# Variants of a nanobody against a DUF3303 domain-containing protein

## The site and the starting design

A loop tyrosine stands out in this site, an aromatic side chain close to a run of basic residues. It belongs to a DUF3303 domain-containing protein from a Euryarchaeota archaeon, and the binder is a nanobody. Structures and outcomes alike were computed, not measured: each change was judged by how favorably a structure prediction model rated the resulting interface.

Target sequence: MSIYIDWARNPIIAKSQDEEKLSEFLIFLNKYGIKKHSIVMPDRETGGFILFLYQKIDEEIIDKWNEVNE

Starting nanobody sequence: EVQLVESGGGLVRAGGSLRLSCAASLRSSSLEIDMSGWFRQDPGKEREFVAAIISSDGYTSYPDSVKGRFTISKDNARNAVYLQMNNLKPEDTAVYYCAVLVLDPRDDSFYSYWGQGTQVTVSS

Structure prediction before any mutation:
């Protein structure tokens, strides 16, 4: 299951149908010092899960996530 | 830096309604509440997520257990957060806590703060 990130939104949002995948994403982000975020919570729009990110994330960190998850 | 006081709990019969309030006192005008929420806990159990509201755009989230019955709202002028609870069930009996995520731009800190809780008891 992939994670969708809406970079144009403020705060930035991340969504997935897979709650565990979003939780893994948070653990990954915390390793790179990204700690200003919400909890994972139900997404009213998709029936999946959502979290909010109150901190910019370097593109290189996202590239690393995508490499590990493929 | 932030103090939260919940109110509005009490005893109500099943099917009834209660409205919880959470008043936030911010030590400094520079503090920013980014997210507000309600959680509940039965004795001996883990704290359960109940509702959240995102300050920037008013986005709300609820678990299936309360969706359609509970509504979170906020009053930015009063730094207050509310939980309207309708069609209450005995399973909703718990201590309810409000919580906030707060950014302090003076030192870039980002912390959660919790209230002391208010008891809600729903009799059958």

The distinctive tyrosine is the target's Tyr54. In the starting model, the binder's Asp34 and Phe110 lay against it, and Phe110 also touched the target's Lys36, which formed a salt bridge with the binder's Asp108. Across the site, the binder's Tyr59 covered the target's Arg44, Ile50 and Phe52, while Asp57 paired with the target's Arg9. The binder's Phe49, Ile54 and Ser61 met the more hydrophobic strand surface. This design was the first current lead.

## Methionine 35 to glutamate

Met35, in CDR1, rested against the target's Ser38 and Met41. The change put an acid in place of a greasy side chain. Predicted affinity fell, and the current lead stayed as it was. The model gave no trustworthy placement for Glu35. A likely reason is charge: the new acid sat directly beside the binder's own Asp34.

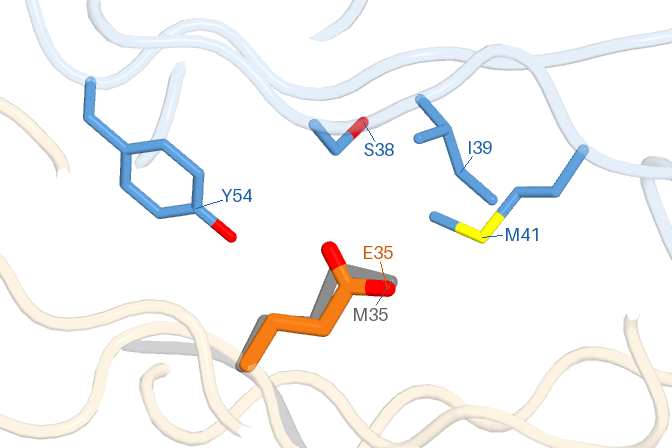
Methionine 35 to glutamate, laid onto the earlier design's pose, with the old side chain gray, the new one orange and the target's Ser38, Ile39, Met41 and Tyr54 blue. In every panel, a dashed line is a polar contact in that particular model; the text follows the consensus of the predictions, so the two can differ.

## Phenylalanine 110 to isoleucine

Phe110, in CDR3, lay against the target's Lys36 and Tyr54. Isoleucine is also hydrophobic, but smaller and not aromatic. The variant was less likely to bind, by the model, and was not carried forward. Ile110 could not be placed with confidence. The smaller side chain may have covered Lys36 and Tyr54 less well in this background.

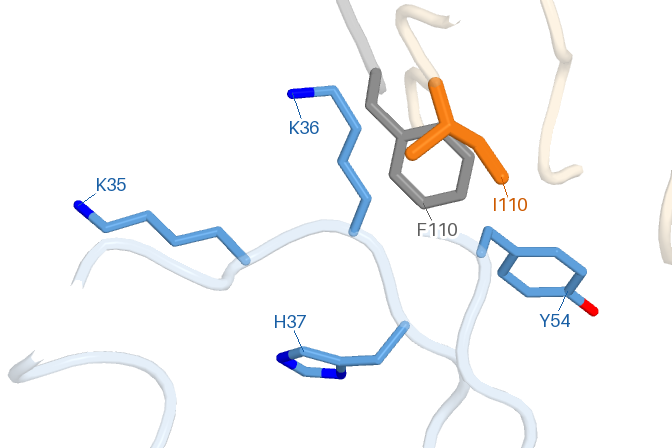
Phenylalanine 110 to isoleucine, with the target's Lys35, Lys36, His37 and Tyr54.

## Aspartate 34 to alanine with methionine 35 to glutamate

This variant returned to Glu35 and added a change next door. In the current lead, Asp34 touched the target's Tyr54, and Met35 touched Ser38 and Met41. Together the two changes were expected to help, and the pair became the current lead.

Ala34 kept its contact with Tyr54. Glu35 lay against Ser38 and hydrogen-bonded to Tyr54, while the binder's Ala52 gained contact with Met41. Since Glu35 alone had been unfavorable, Ala34 made the difference in its presence, perhaps by removing a neighboring negative charge. Alanine 34 without Glu35 was not tested.

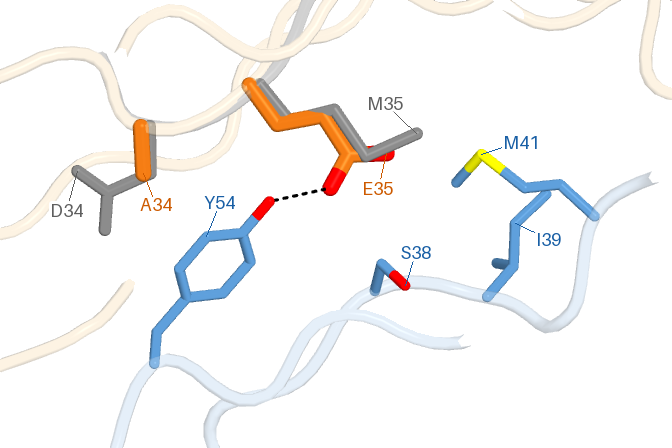
Methionine 35 to glutamate and aspartate 34 to alanine, with the target's Ser38, Ile39, Met41 and Tyr54.

## Serine 109 to aspartate

Ser109, in CDR3, made no steady contact with the target, though the basic Lys36 was nearby. The change was predicted to be harmful, so serine remained. Asp109 came only marginally within reach of Lys36. Opposite charges might have been expected to favor it, and the contacts do not explain why it fared worse.

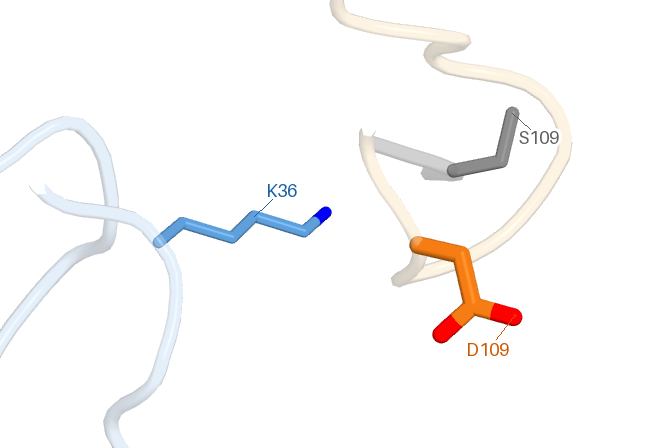
Serine 109 to aspartate, with the target's Lys36.

## Leucine 101 to arginine

Leu101, in CDR3, made only slight contact with the target's His37 and Tyr54. The change replaced a hydrophobic side chain with a long, positively charged one. Predicted affinity rose, and Arg101 entered the current lead.

The arginine side chain hydrogen-bonded to the backbone of His37, something leucine's side chain cannot do, and this probably contributed. Elsewhere, Glu35 now lay against Tyr54, Leu103 met Lys36, and the backbone of Thr60 hydrogen-bonded to Arg44. Against these gains, Ala52 lost Met41, and a hydrogen bond from the backbone of Asp108 to Lys36 disappeared.

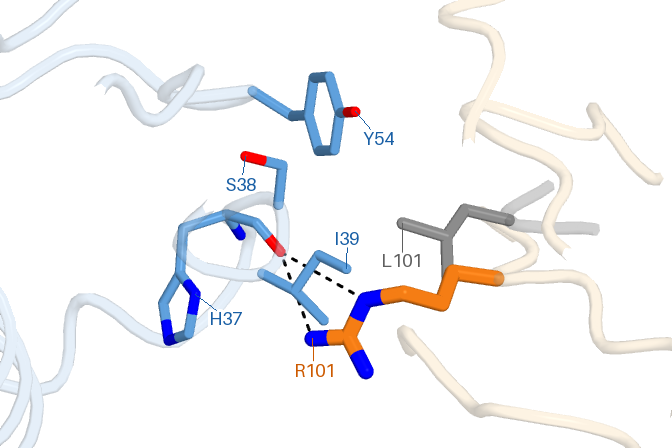
Leucine 101 to arginine, with the target's His37, Ser38, Ile39 and Tyr54.

## Tyrosine 59 to arginine

Tyr59, in CDR2, was among the most connected binder residues. It lay against the target's Met41, Arg44, Ile50 and Phe52, and hydrogen-bonded to Asp43 and to the backbone of Arg44. By the model, the arginine variant was far less likely to bind, and Tyr59 was kept. No dependable position emerged for Arg59. The change gave up an aromatic ring and brought a positive charge toward the target's own Arg44, a plausible source of the loss.

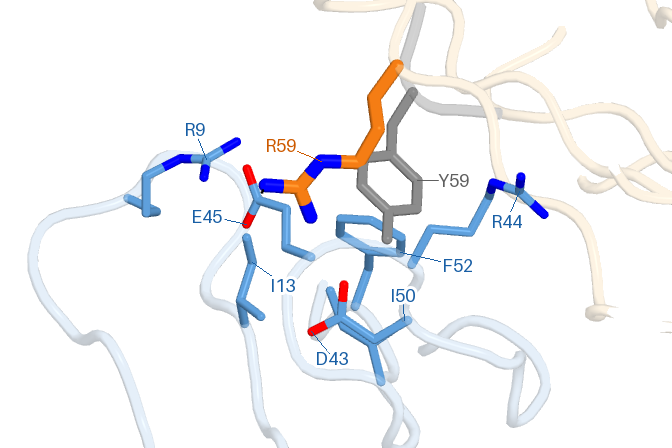
Tyrosine 59 to arginine, with the target's Arg9, Ile13, Asp43, Arg44, Glu45, Ile50 and Phe52.

## Serine 61 to asparagine

Ser61, also in CDR2, touched the target's Met41, and its side chain hydrogen-bonded to the backbone of Pro42. Asparagine is polar too, but larger. A large drop in predicted affinity followed, and the current lead did not change. The model was unsure where Asn61 belonged. Because asparagine can also hydrogen-bond, its extra size is the likelier problem.

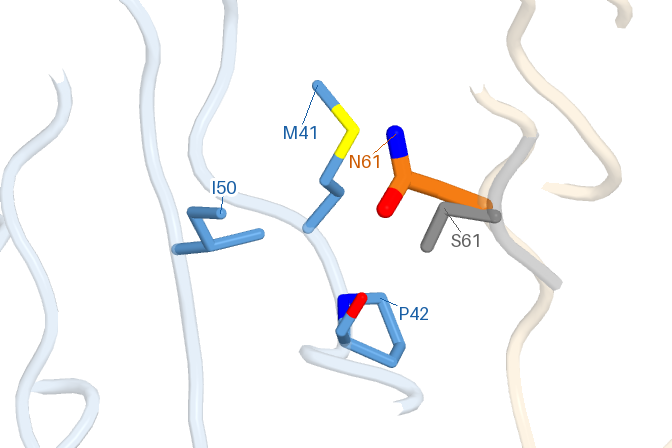
Serine 61 to asparagine, laid onto the earlier design's pose, with the target's Met41, Pro42 and Ile50.

## Phenylalanine 110 to isoleucine, in the newer background

The change at position 110 was made again, now alongside Ala34, Glu35 and Arg101. Here Phe110 touched the target's Lys36, His37 and Tyr54. This time isoleucine was predicted to be helpful, and it joined the current lead.

Ile110 kept Lys36 and Tyr54 but gave up His37. Arg101 gained contact with Ile39, Ala52 regained Met41, and the backbone of Asp107 hydrogen-bonded to Lys36, while the salt bridge from Asp108 to Lys36 was lost. The smaller side chain may have suited the rearranged surroundings better. Which earlier change made the difference was not isolated.

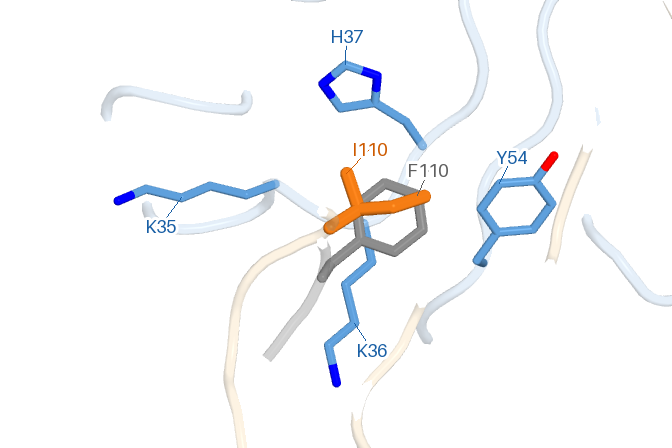
Phenylalanine 110 to isoleucine in the newer background, with the target's Lys35, Lys36, His37 and Tyr54.

## Tyrosine 59 to tryptophan with arginine 101 to phenylalanine

In the current lead, Tyr59 covered the target's Met41, Arg44, Ile50 and Phe52 and hydrogen-bonded to the backbone of Arg44. Arg101 hydrogen-bonded to the backbone of His37 and lay against Ile39. With both replaced by large aromatics, the variant was predicted to be severely harmful, and neither change was retained. Neither new side chain was placed reliably. Both lost the group that had made the old hydrogen bond, which may have mattered, but the pair does not show which change did more damage.

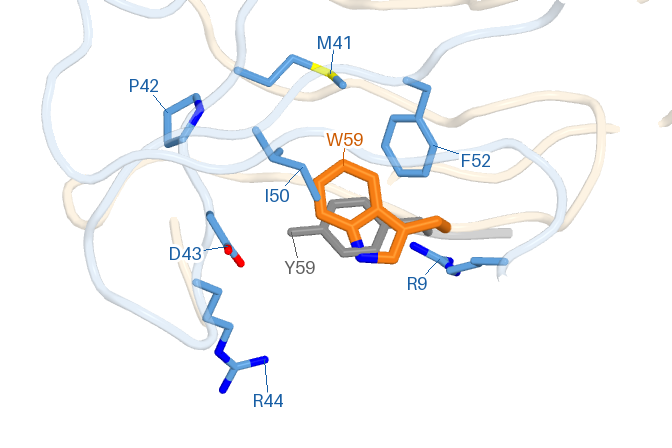
Tyrosine 59 to tryptophan, with the target's Arg9, Met41, Pro42, Asp43, Arg44, Ile50 and Phe52.

## Serine 56 to lysine

Ser56, in CDR2, only grazed the target's Pro11. The change to a longer, charged side chain was predicted to be harmless, with no real gain, so serine stayed in the current lead. Lys56 lay more fully against Pro11, but Phe49 lost its contact with Met41. Those two shifts may have offset each other.

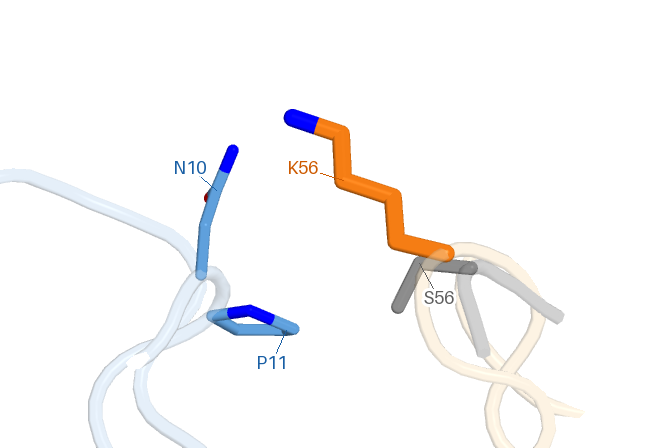
Serine 56 to lysine, with the target's Asn10 and Pro11.

## Serine 29 to phenylalanine with serine 56 to lysine

Lysine 56 returned, joined by a change at Ser29, a CDR1 residue with no steady target contact. Ser56 again began with its light touch on Pro11. Predicted affinity fell sharply, and the current lead was left unchanged.

The whole pose shifted. Neither new residue held a steady contact, and the links from Glu35 to Tyr54, Ala52 to Met41 and Asp107 to Lys36 were lost. Lysine 56 alone had been neutral, so Phe29 is implicated, either by itself or in combination. A large hydrophobic group without a target partner may have favored a different arrangement.

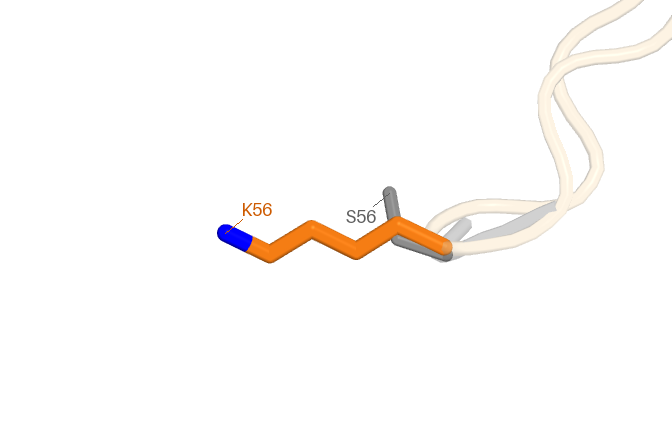
Serine 56 to lysine, with the old binder laid onto the new pose and no target residue close enough to be drawn.

## Serine 30 to threonine with arginine 106 to glutamate

Ser30 in CDR1 and Arg106 in CDR3 both lacked steady contact with the target. One change was conservative; the other reversed a charge. The model saw no meaningful difference, and the current lead was kept. Neither new side chain reached the target, which probably explains the flat result.

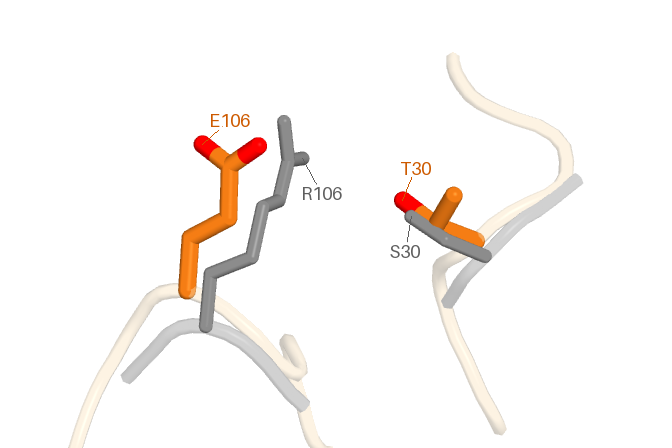
Serine 30 to threonine and arginine 106 to glutamate, with no target residue close enough to be drawn.

## Serine 30 to threonine

Threonine 30 was then modelled alone, again starting from a serine without steady target contact. Predicted affinity was essentially unchanged, and serine remained. Thr30 made no steady contact either. Set beside the preceding pair, this suggests that glutamate 106 also had little effect, at least with Thr30 present.

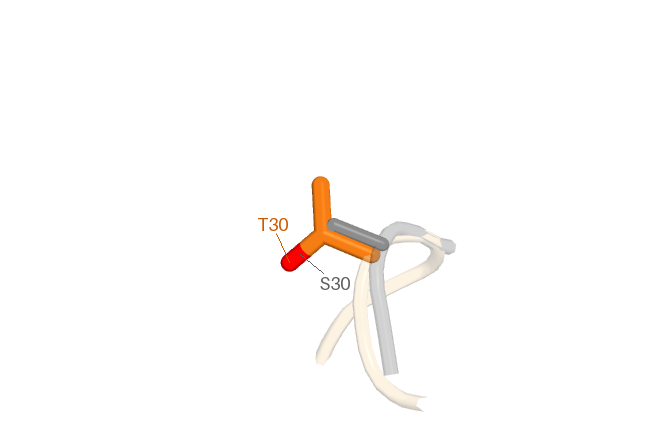
Serine 30 to threonine, with no target residue close enough to be drawn.

## Tyrosine 59 to leucine

Tyr59 still covered Met41, Arg44, Ile50 and Phe52 of the target and hydrogen-bonded to the backbone of Arg44. Leucine kept hydrophobic character but had neither an aromatic ring nor a hydroxyl. The change was expected to hurt badly, and tyrosine was retained. Leu59 had no reliable placement. Greasiness alone seems not to replace tyrosine's mix of aromatic surface and polar reach.

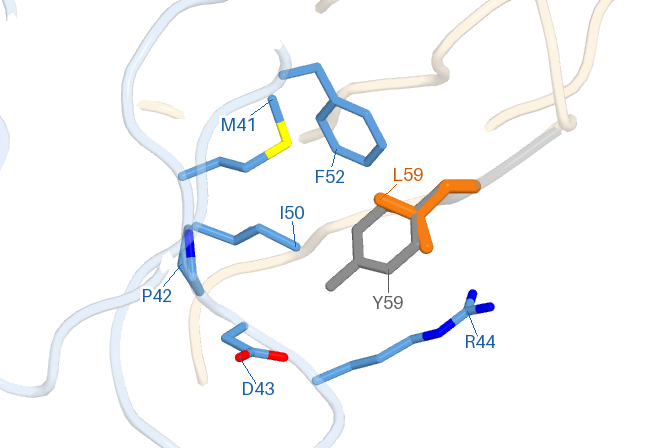
Tyrosine 59 to leucine, laid onto the earlier design's pose, with the target's Met41, Pro42, Asp43, Arg44, Ile50 and Phe52.

## Arginine 101 to valine with isoleucine 110 to tyrosine

Arg101 hydrogen-bonded to the backbone of His37 and touched Ile39; Ile110 lay against Lys36 and Tyr54. The variant exchanged them for a short hydrophobic residue and a larger aromatic one. It was much less likely to bind, by the model, and both original residues stayed. Neither replacement was confidently positioned. Valine's side chain cannot supply arginine's hydrogen bond, and tyrosine is bulkier than isoleucine, but the two effects cannot be separated here.

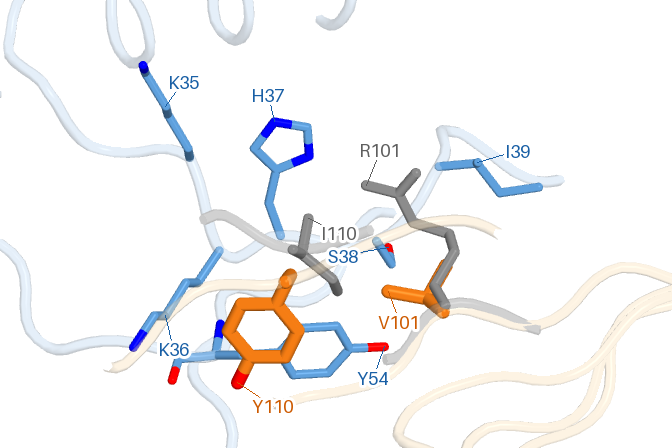
Isoleucine 110 to tyrosine and arginine 101 to valine, laid onto the earlier design's pose, with the target's Lys35, Lys36, His37, Ser38, Ile39 and Tyr54.

## Glutamate 35 to arginine

By now Glu35 touched the target's Ser38 and Tyr54, and its side chain hydrogen-bonded to Tyr54 and to the backbone of Ile39. The change reversed its charge. Predicted affinity dropped steeply, and Glu35 was retained. Arg35 had no dependable pose. It would have added positive charge to a region already holding the target's lysines and the binder's Arg101, a likely disadvantage.

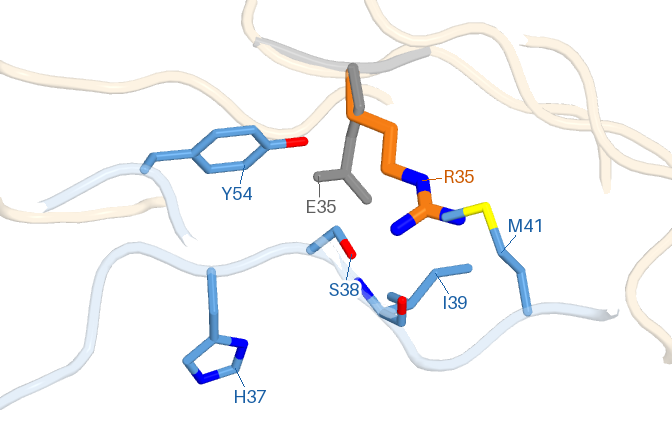
Glutamate 35 to arginine, laid onto the earlier design's pose, with the target's His37, Ser38, Ile39, Met41 and Tyr54.

## The overall best design

The best design was the lead carrying Ala34, Glu35, Arg101 and Ile110. It was predicted to bind far better than the starting design, though confidence in its modelled interface was only moderate.

Final nanobody sequence: EVQLVESGGGLVRAGGSLRLSCAASLRSSSLEIAESGWFRQDPGKEREFVAAIISSDGYTSYPDSVKGRFTISKDNARNAVYLQMNNLKPEDTAVYYCAVRVLDPRDDSIYSYWGQGTQVTVSS

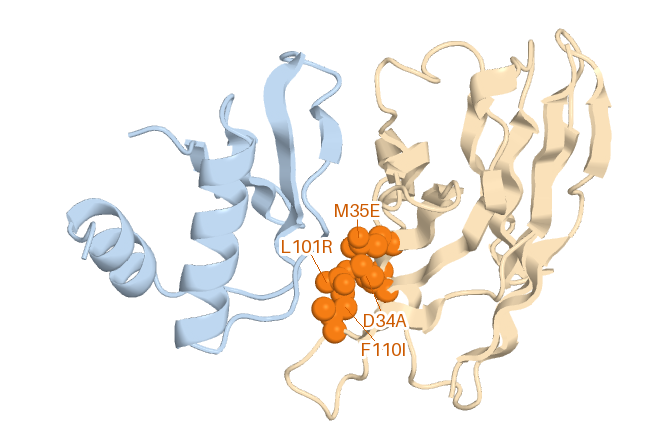
The whole final complex, with the target pale blue, the binder pale orange and the side chains that differ from the start shown as orange spheres.

## What this target wants from a binder

The predictions favor a tyrosine at binder position 59, set against the target's Met41, Arg44, Ile50 and Phe52. Arginine and leucine each failed there alone; tryptophan failed only in company with another change, so its own effect is less certain. At position 61 they favor a small, polar serine near Met41 and Pro42, and asparagine should be avoided.

Around the target's Tyr54, the predictions favor glutamate at position 35 when alanine occupies position 34. Glutamate beside Asp34 did worse, and arginine at 35 did much worse. Arginine at 101 is favored over leucine for reaching the backbone of His37. The losses with phenylalanine or valine there came alongside other changes. At 110, isoleucine is favored only in the improved background; the case against tyrosine is clouded by its partner change.

Asp57 facing Arg9, Thr60 facing Arg44, and the hydrophobic Phe49 and Ile54 also support the modelled interface, but were never varied. Positions 30 and 56 appear tolerant, and 106 probably is too. Phenylalanine at 29 is best avoided, as is aspartate at 109, although the latter was tested only in an earlier background.